Editing a minibinder against a bacterial DUF924 domain-containing protein

Target sequence: MADPVEVLDFWLGEVGPAGWYAGGDELDAEVRQRFAEAWQAALGGGLEHWVEGTVATLAYIVLTDQMPRNMFRGTAEAFASDPLALAAARAALAAGWDMNAPEPERQFFYMPFEHSENAEDQALAVQLMTERLASDPEMALHARAHQAIIARFGRFPSRNDALGRETTPDEAVFLAEGGYGAVVRSLGG

Starting binder: MSHRERRRVLDADDVDFDALLEEVSRGRTGTAARKLVRRIKRAYASGASSSRLAFLLEMLESL

In silico complex, binder last:
């Protein structure tokens, strides 16, 4: 089973910024092959001891927030460990562990808040991306785009099919008109 | 050693980086450790910040 350093070496070293938001079948298959067992262990409550210090907590968040979106693209499993990632991110903030990671890697401590369908978590994500990722102002722009969607719909309509949620007429129009990308453009991106 | 203390050591004008890296790597002989040591050496040679070096050294120490 993978350990925290293996998770971070792969995600931060092998994949790197070029791959973090690109997607792709080959990357998704490799993440699934290498990390699905560790992810299952996290879901079962077996990796709570990882939430201690900067390195292991960051690895836990990558494993529970980022990697399921690769492994289970288009299905409910992609989001199943989001509550675990969110709890670890809150612990990291309370302990100050996020500030011990450099940019751009620091962003992953804040992604669980940006992925939350809770408005207060969204506001926190905007604040953190603005204040603690200042070297890349596009991070704050993307956080504001996420916040705008939650402010409008109370949820991310792009997840509806994966989660078996019925799309409302207003959400269908939003998705047809460009969805997330249109929001980013409207905010100046 | 705390992350903040490690950054202070790395920022010192008289830092012996080879000695620091050897100390942190002692007893860590597996493939993952050797790969990470090479990554740390490249980062140092490239002028990586003390914050980045401290983070990488913490990764090595976690092995």
């Amino acid at each position: 089973m993978a350990d925290p350093v293996e998770v971070l070496d792969f995600w931060l070293g092998e994949v790197g910024p070029a791959g973090w938001y690109a997607g792709g079948d080959e990357l998704d298959a490799e993440v699934r092959q290498r990390f699905a067992e560790a992810w299952q262990a996290a879901l079962g409550g077996g990796l709570e001891h990882w939430v201690e210090g900067t390195v292991a907590t960051l690895a836990y968040i990558v494993l529970t927030d980022q990697m399921p979106r690769n492994m289970f693209r288009g299905t409910a499993e992609a989001f199943a460990s989001d509550p675990l990632a969110l709890a670890a991110a809150r612990a990291a903030l309370a302990a100050g562990w996020d500030m011990n990671a450099p940019e751009p890697e620091r962003q992953f401590f804040y992604m669980p808040f940006e992925h939350s369908e809770n408005a207060e978590d969204q506001a926190l994500a905007v604040q953190l991306m603005t204040e603690r990722l200042a070297s890349d102002p596009e991070m704050a722009l993307h956080a504001r785009a996420h916040q705008a969607i939650i402010a409008r719909f109370g949820r991310f309509p792009s997840r509806n099919d994966a989660l078996g949620r019925e799309t409302t007429p207003d959400e269908a129009v939003f998705l047809a008109e460009g969805g997330y990308g249109a929001v980013v453009r409207s905010l100046g991106g | 050693m705390s992350h903040r203390e490690r950054r202070r050591v790395l920022d010192a004008d008289d830092v012996d980086f080879d000695a620091l890296l050897e100390e942190v790597s002692r007893g860590r002989t597996g493939t993952a450790a050797r790969k990470l040591v090479r990554r740390i050496k490249r980062a140092y040679a490239s002028g990586a910040s003390s914050s980045r070096l401290a983070f990488l050294l913490e990764m090595l120490e976690s092995l």

All structures and outcomes here are computed predictions, not measurements.

The first variant is A12S+E58D+S62E. In the starting binder, Ala12 has no steady target contact, Glu58 rests against target Val55, and Ser62 grazes target Val5 and Val55. If these edits are introduced, the predicted verdict for binding is improvement, and this becomes the working design. Glu62 now packs against both valines, Asp58 only brushes Val55, and Ser12 stays out of contact. Binder Lys35 loses its salt bridges to target Asp9 and Glu14. Glutamate's longer carbon stem may cover the valines better than serine does, though no edit is isolated.

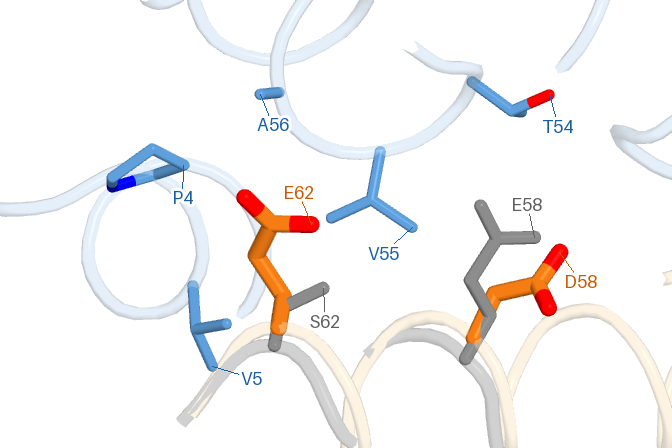
S62E and E58D near target Val5, Thr54 and Val55, with old side chains gray, new ones orange and target residues blue. Dashes in these pictures mark polar contacts in a single prediction; a bond that most other predictions lack is treated as absent in the text.

Next is R52M+L63F. Binder Arg52 lies against target Pro102, hydrogen bonds to the Glu103 backbone and forms a salt bridge with Glu105, while the terminal Leu63 touches target Val5. Under these edits, the modelled interface becomes much weaker. No reliable bound arrangement emerges. Methionine lacks arginine's charge and hydrogen bond donors, a plausible cause, although Phe63 may contribute.

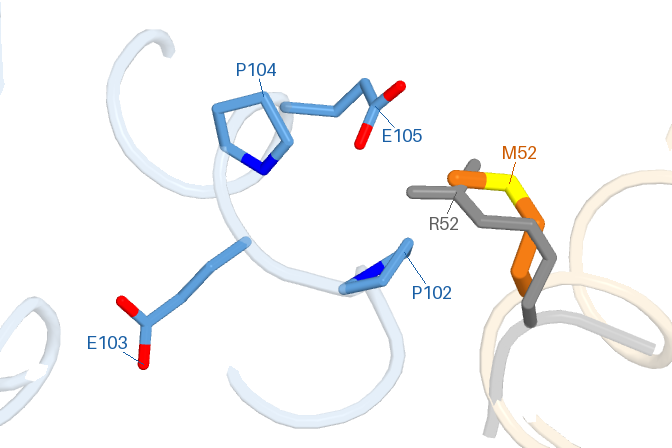
R52M beside target Pro102, Glu103 and Glu105.

H3S+F55T changes binder His3, which sits against target Asn100 and hydrogen bonds to its backbone, and binder Phe55, which nestles among target Leu12, Thr54, Leu58, Ala101 and Pro102. The short version: likely much worse binding. The binder cannot be placed with confidence. Small, polar threonine probably leaves that largely hydrophobic pocket underfilled, but the effect of Ser3 cannot be separated out.

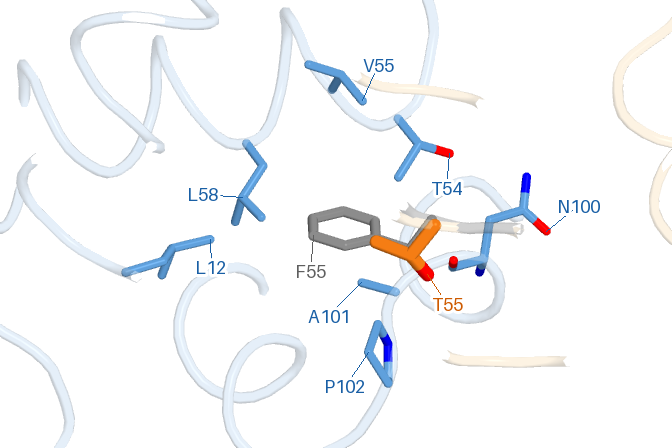
F55T, overlaid on the earlier design's pose, among target Leu12, Thr54, Leu58, Ala101 and Pro102.

M59Y+E62F puts rings on the binder's fourth helix, where Met59 contacts target Leu8 and Val55, and Glu62 covers target Val5 and Val55. Should the binder carry them, its predicted affinity falls sharply. Yet Tyr59 keeps methionine's partners and adds hydrogen bonds to target Asp9, and Phe62 extends to target Pro4 and Ala56. Binder His3 loses its hydrogen bond to the target Asn100 backbone. These contacts don't explain so large a drop, though the bulky rings might disturb how the helix sits.

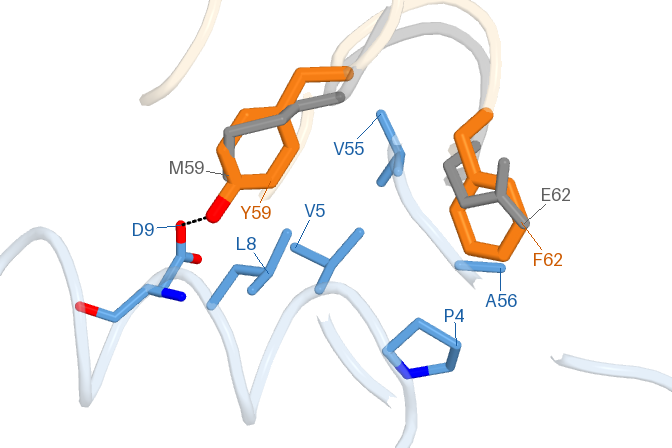
M59Y and E62F near target Pro4, Val5, Leu8, Asp9, Val55 and Ala56.

R52Y+F55M replaces both the arginine that reaches target Pro102, Glu103 and Glu105 and the phenylalanine in the pocket by target Leu12 and Leu58. If the pair is introduced, the computed verdict for binding is severe impairment. The prediction settles on no trustworthy complex. Tyrosine cannot supply the salt bridge, and flexible methionine lacks a broad, flat face, so either edit could be responsible.

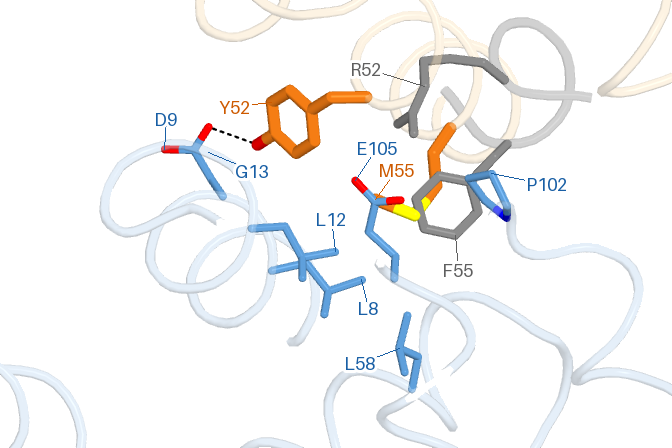
F55M and R52Y near target Leu12, Leu58, Pro102 and Glu105.

In S51E+E61A, the outgoing binder Ser51 only skims target Pro102, and binder Glu61 has no lasting target contact. Under these edits, the predicted interface becomes stronger, and both join the working design. Glu51 lies against Pro102 and forms a salt bridge with target Arg106, while Ala61 makes no steady contact. The new charge pair is the likeliest reason, though alanine could also help by stabilizing the helix. Binder His3 loses its hydrogen bond to the target Asn100 backbone here too, so that bond appears dispensable.

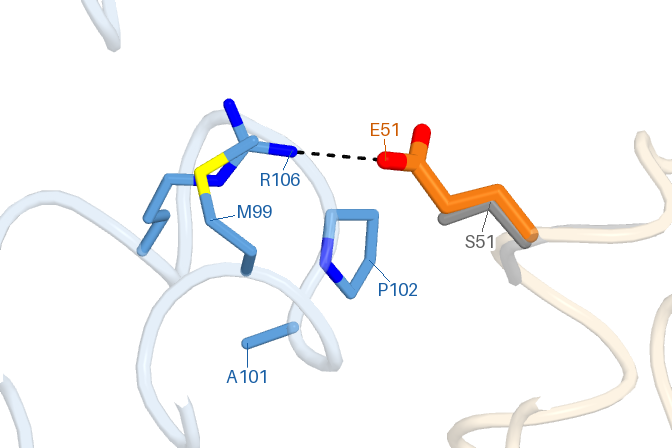
S51E beside target Pro102 and Arg106.

R52L+D58E removes binder Arg52, with its links to target Pro102, Glu103 and Glu105, and lengthens binder Asp58, which lightly touches target Thr54, Val55 and Asn100. The short version: likely worse binding. Leu52 keeps the proline contact but neither polar link, and Glu58 packs against Val55. Elsewhere, binder Lys35 regains target Glu14, binder Arg39 loses a salt bridge it had formed with target Asp9, and binder Glu62 leaves target Val5. As with methionine and tyrosine, the suggestion is that position 52 needs arginine's polar tip as well as its packing.

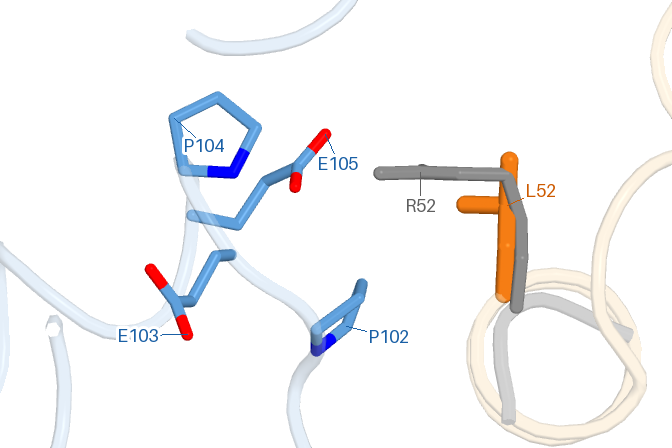
R52L beside target Pro102, Glu103 and Glu105.

Now take E51D+D58N+L63M. Binder Glu51 engages target Pro102 and Arg106, Asp58 brushes target Thr54, Val55 and Asn100, and Leu63 rests on target Val5. Should the binder carry these edits, its expected affinity falls steeply. Asp51 has no steady contact, whereas Asn58 packs against Val55 and Met63 keeps Val5. Binder Lys35 picks up target Glu14, and binder Glu62 slips off Val5. Aspartate retains the charge but is a carbon shorter, so lost reach at position 51 is a reasonable suspect.

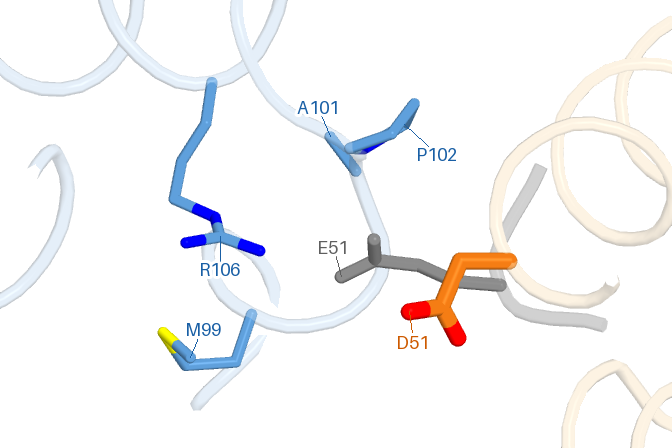
E51D near target Pro102 and Arg106.

D58F+E62L makes two acidic binder residues hydrophobic: Asp58, at the edge of target Thr54, Val55 and Asn100, and Glu62, on target Val5 and Val55. If this is introduced, the predicted verdict for binding is heavy impairment. No convincing docked structure results, so the cause is uncertain. The ring may crowd a spot where aspartate only just meets the target, or the lost charges may matter.

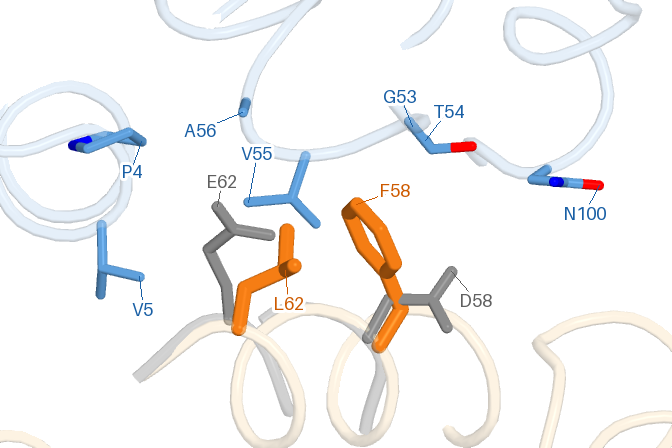
E62L and D58F, overlaid on the earlier design's pose, near target Val5, Thr54, Val55 and Asn100.

E51G+E62L changes the binder glutamate at target Pro102 and Arg106 along with the one on target Val5 and Val55. Under these edits, the computed interface becomes far weaker. Gly51 has no steady contact, while Leu62 keeps both valines. Binder Lys35 gains contacts with target Asp9 and Glu14, and binder Phe55 with target Val55, but binder His3 stops packing against target Asn100. As with aspartate, losing the Arg106 bridge probably hurts, and glycine can also loosen a helix. Leucine's share is unknown.

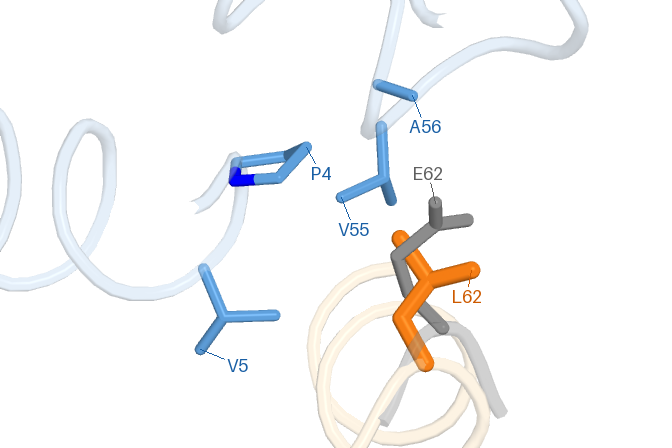
E62L near target Pro4, Val5, Val55 and Ala56.

R39K+S50N alters binder Arg39, on the third helix and salt bridged to target Asp9, and binder Ser50, which makes no steady target contact. The short version: likely better binding, and the working design takes on both edits. Neither Lys39 nor Asn50 holds a steady contact, so these positions don't explain the gain. In the resulting structure, binder Lys35 pairs with Asp9, which may make the arginine's bridge unnecessary.

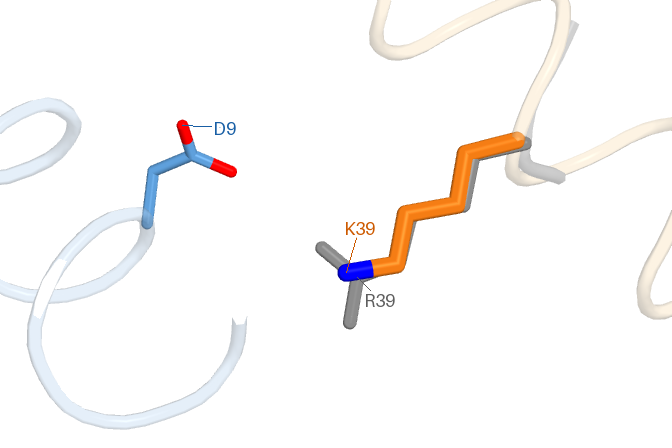
R39K near target Asp9.

F55I+L63T takes binder Phe55 from its pocket of target Leu12, Thr54, Leu58, Ala101 and Pro102, and binder Leu63 from target Val5. Should the binder carry the pair, its modelled affinity drops a long way. Its position on the target becomes uncertain. Isoleucine is hydrophobic but smaller and branched near the backbone, so the pocket may depend on size and shape too. Thr63 also offers less nonpolar surface.

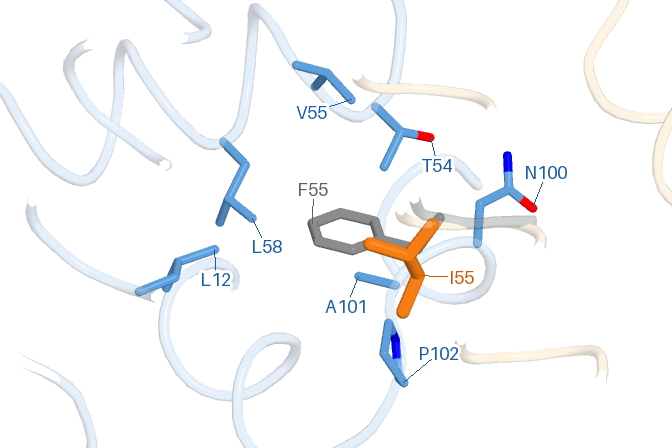
F55I, overlaid on the earlier design's pose, among target Leu12, Thr54, Leu58, Ala101 and Pro102.

R52F+E62I+L63Y changes binder Arg52, at target Pro102, Glu103 and Glu105, plus Glu62 on target Val5 and Val55 and Leu63 on Val5. If all three are introduced, the expected verdict for binding is major impairment. Phe52 merely grazes Pro102 and Glu105, while Ile62 and Tyr63 keep their predecessors' partners. The salt bridge to target Asp9 passes from binder Lys35 to Lys39. The clearest loss is again arginine's polar network, which makes it the likeliest cause.

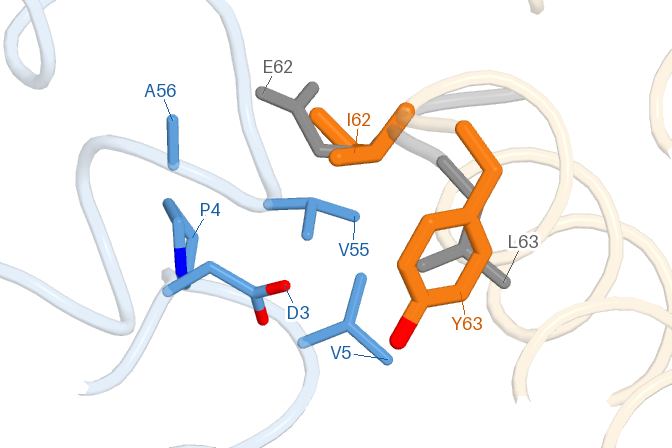
E62I and L63Y near target Pro4, Val5 and Val55.

F55L+E62A shrinks binder Phe55, in the pocket by target Leu12 and Leu58, and binder Glu62, on target Val5 and Val55. Under these edits, the predicted interface becomes much weaker. There is no dependable bound structure to inspect. Leucine joins threonine, methionine and isoleucine in this result, which points to a need for the aromatic ring, although alanine's short reach toward the valines could add to the loss.

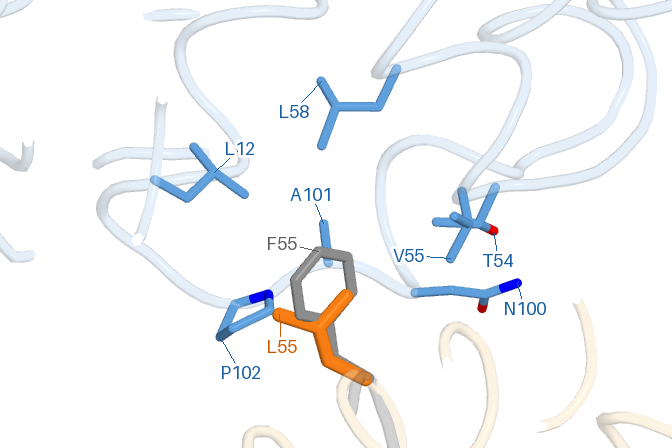
F55L, overlaid on the earlier design's pose, among target Leu12, Thr54, Leu58, Ala101 and Pro102.

In K35E+D58N+M59L, binder Lys35 starts out paired with target Asp9, Asp58 skims target Thr54, Val55 and Asn100, and Met59 lies against target Leu8 and Val55. The short version: likely far worse binding. The model finds no credible placement. Glu35 would put a negative charge near Asp9, and branched leucine may fit less well than slender methionine, but the three effects cannot be untangled.

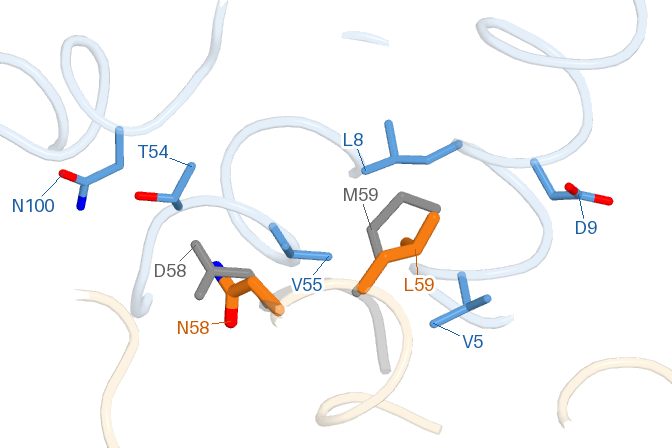
M59L and D58N near target Leu8, Thr54, Val55 and Asn100.

H3L+M59Y+L63Y replaces binder His3, which packs against and now hydrogen bonds to target Asn100, along with Met59 on target Leu8 and Val55 and Leu63 on target Val5. Should the binder carry these edits, its computed affinity falls greatly. Leu3 hardly reaches Asn100. Both tyrosines keep the old partners and hydrogen bond to target Asp9, and Tyr59 also bonds to the target backbone at Leu8 and Asp9. However, binder Lys35 loses Asp9, binder Glu62 loses Val5, and binder Phe55 trades target Leu12 for Glu105. As in the earlier Tyr59 variant, added bulk may unsettle the helix by more than the hydrogen bonds repay.

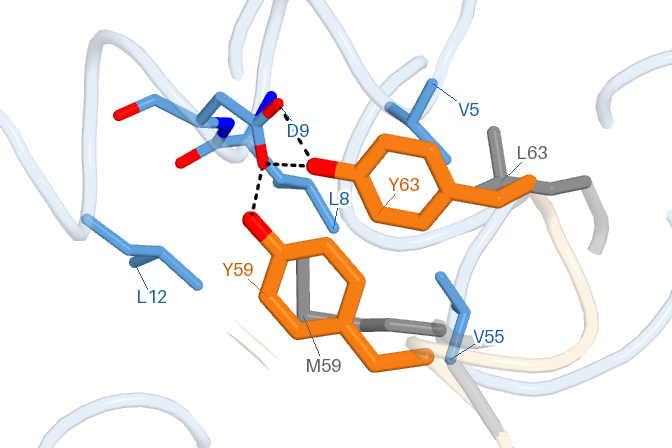
M59Y and L63Y near target Val5, Leu8, Asp9 and Val55.

The best design overall is the working design reached with R39K+S50N, carrying A12S+R39K+S50N+S51E+E58D+E61A+S62E. It is predicted to bind far better than the starting binder, with a confidently modelled interface.

Final binder: MSHRERRRVLDSDDVDFDALLEEVSRGRTGTAARKLVRKIKRAYASGASNERLAFLLDMLAEL

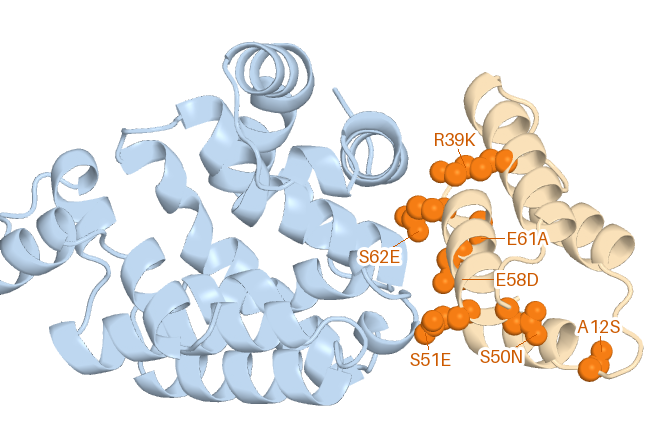
The final complex, with the target pale blue, the binder pale orange and side chains that differ from the start as orange spheres.

For this target, the predictions favor an interface carried mainly by the binder's fourth helix. It needs a broad aromatic ring, Phe55, in the pocket of target Leu12, Thr54, Leu58, Ala101 and Pro102. Beside that, two long, charged binder side chains lie against target Pro102: Glu51 reaches target Arg106, and Arg52 reaches target Glu105 and the Glu103 backbone. Farther along, the binder's flexible Met59, long Glu62 and aliphatic Leu63 cover target Val5, Leu8 and Val55, with a small Asp58 at the margin. Binder His3 at target Asn100 and a positive residue near target Asp9, here binder Lys35, appear to play supporting roles.

The predictions argue against smaller, nonaromatic residues at binder position 55, uncharged ones at 52, shorter ones at 51 and an acid at 35. They also disfavor aromatic rings at 58, 59, 62 and 63, and hydrophobic replacements for Glu62, even where contacts are kept or added. Every variant combines edits, so these preferences are inferences, firmest at binder positions 52 and 55, where varied replacements all accompany weaker predicted binding.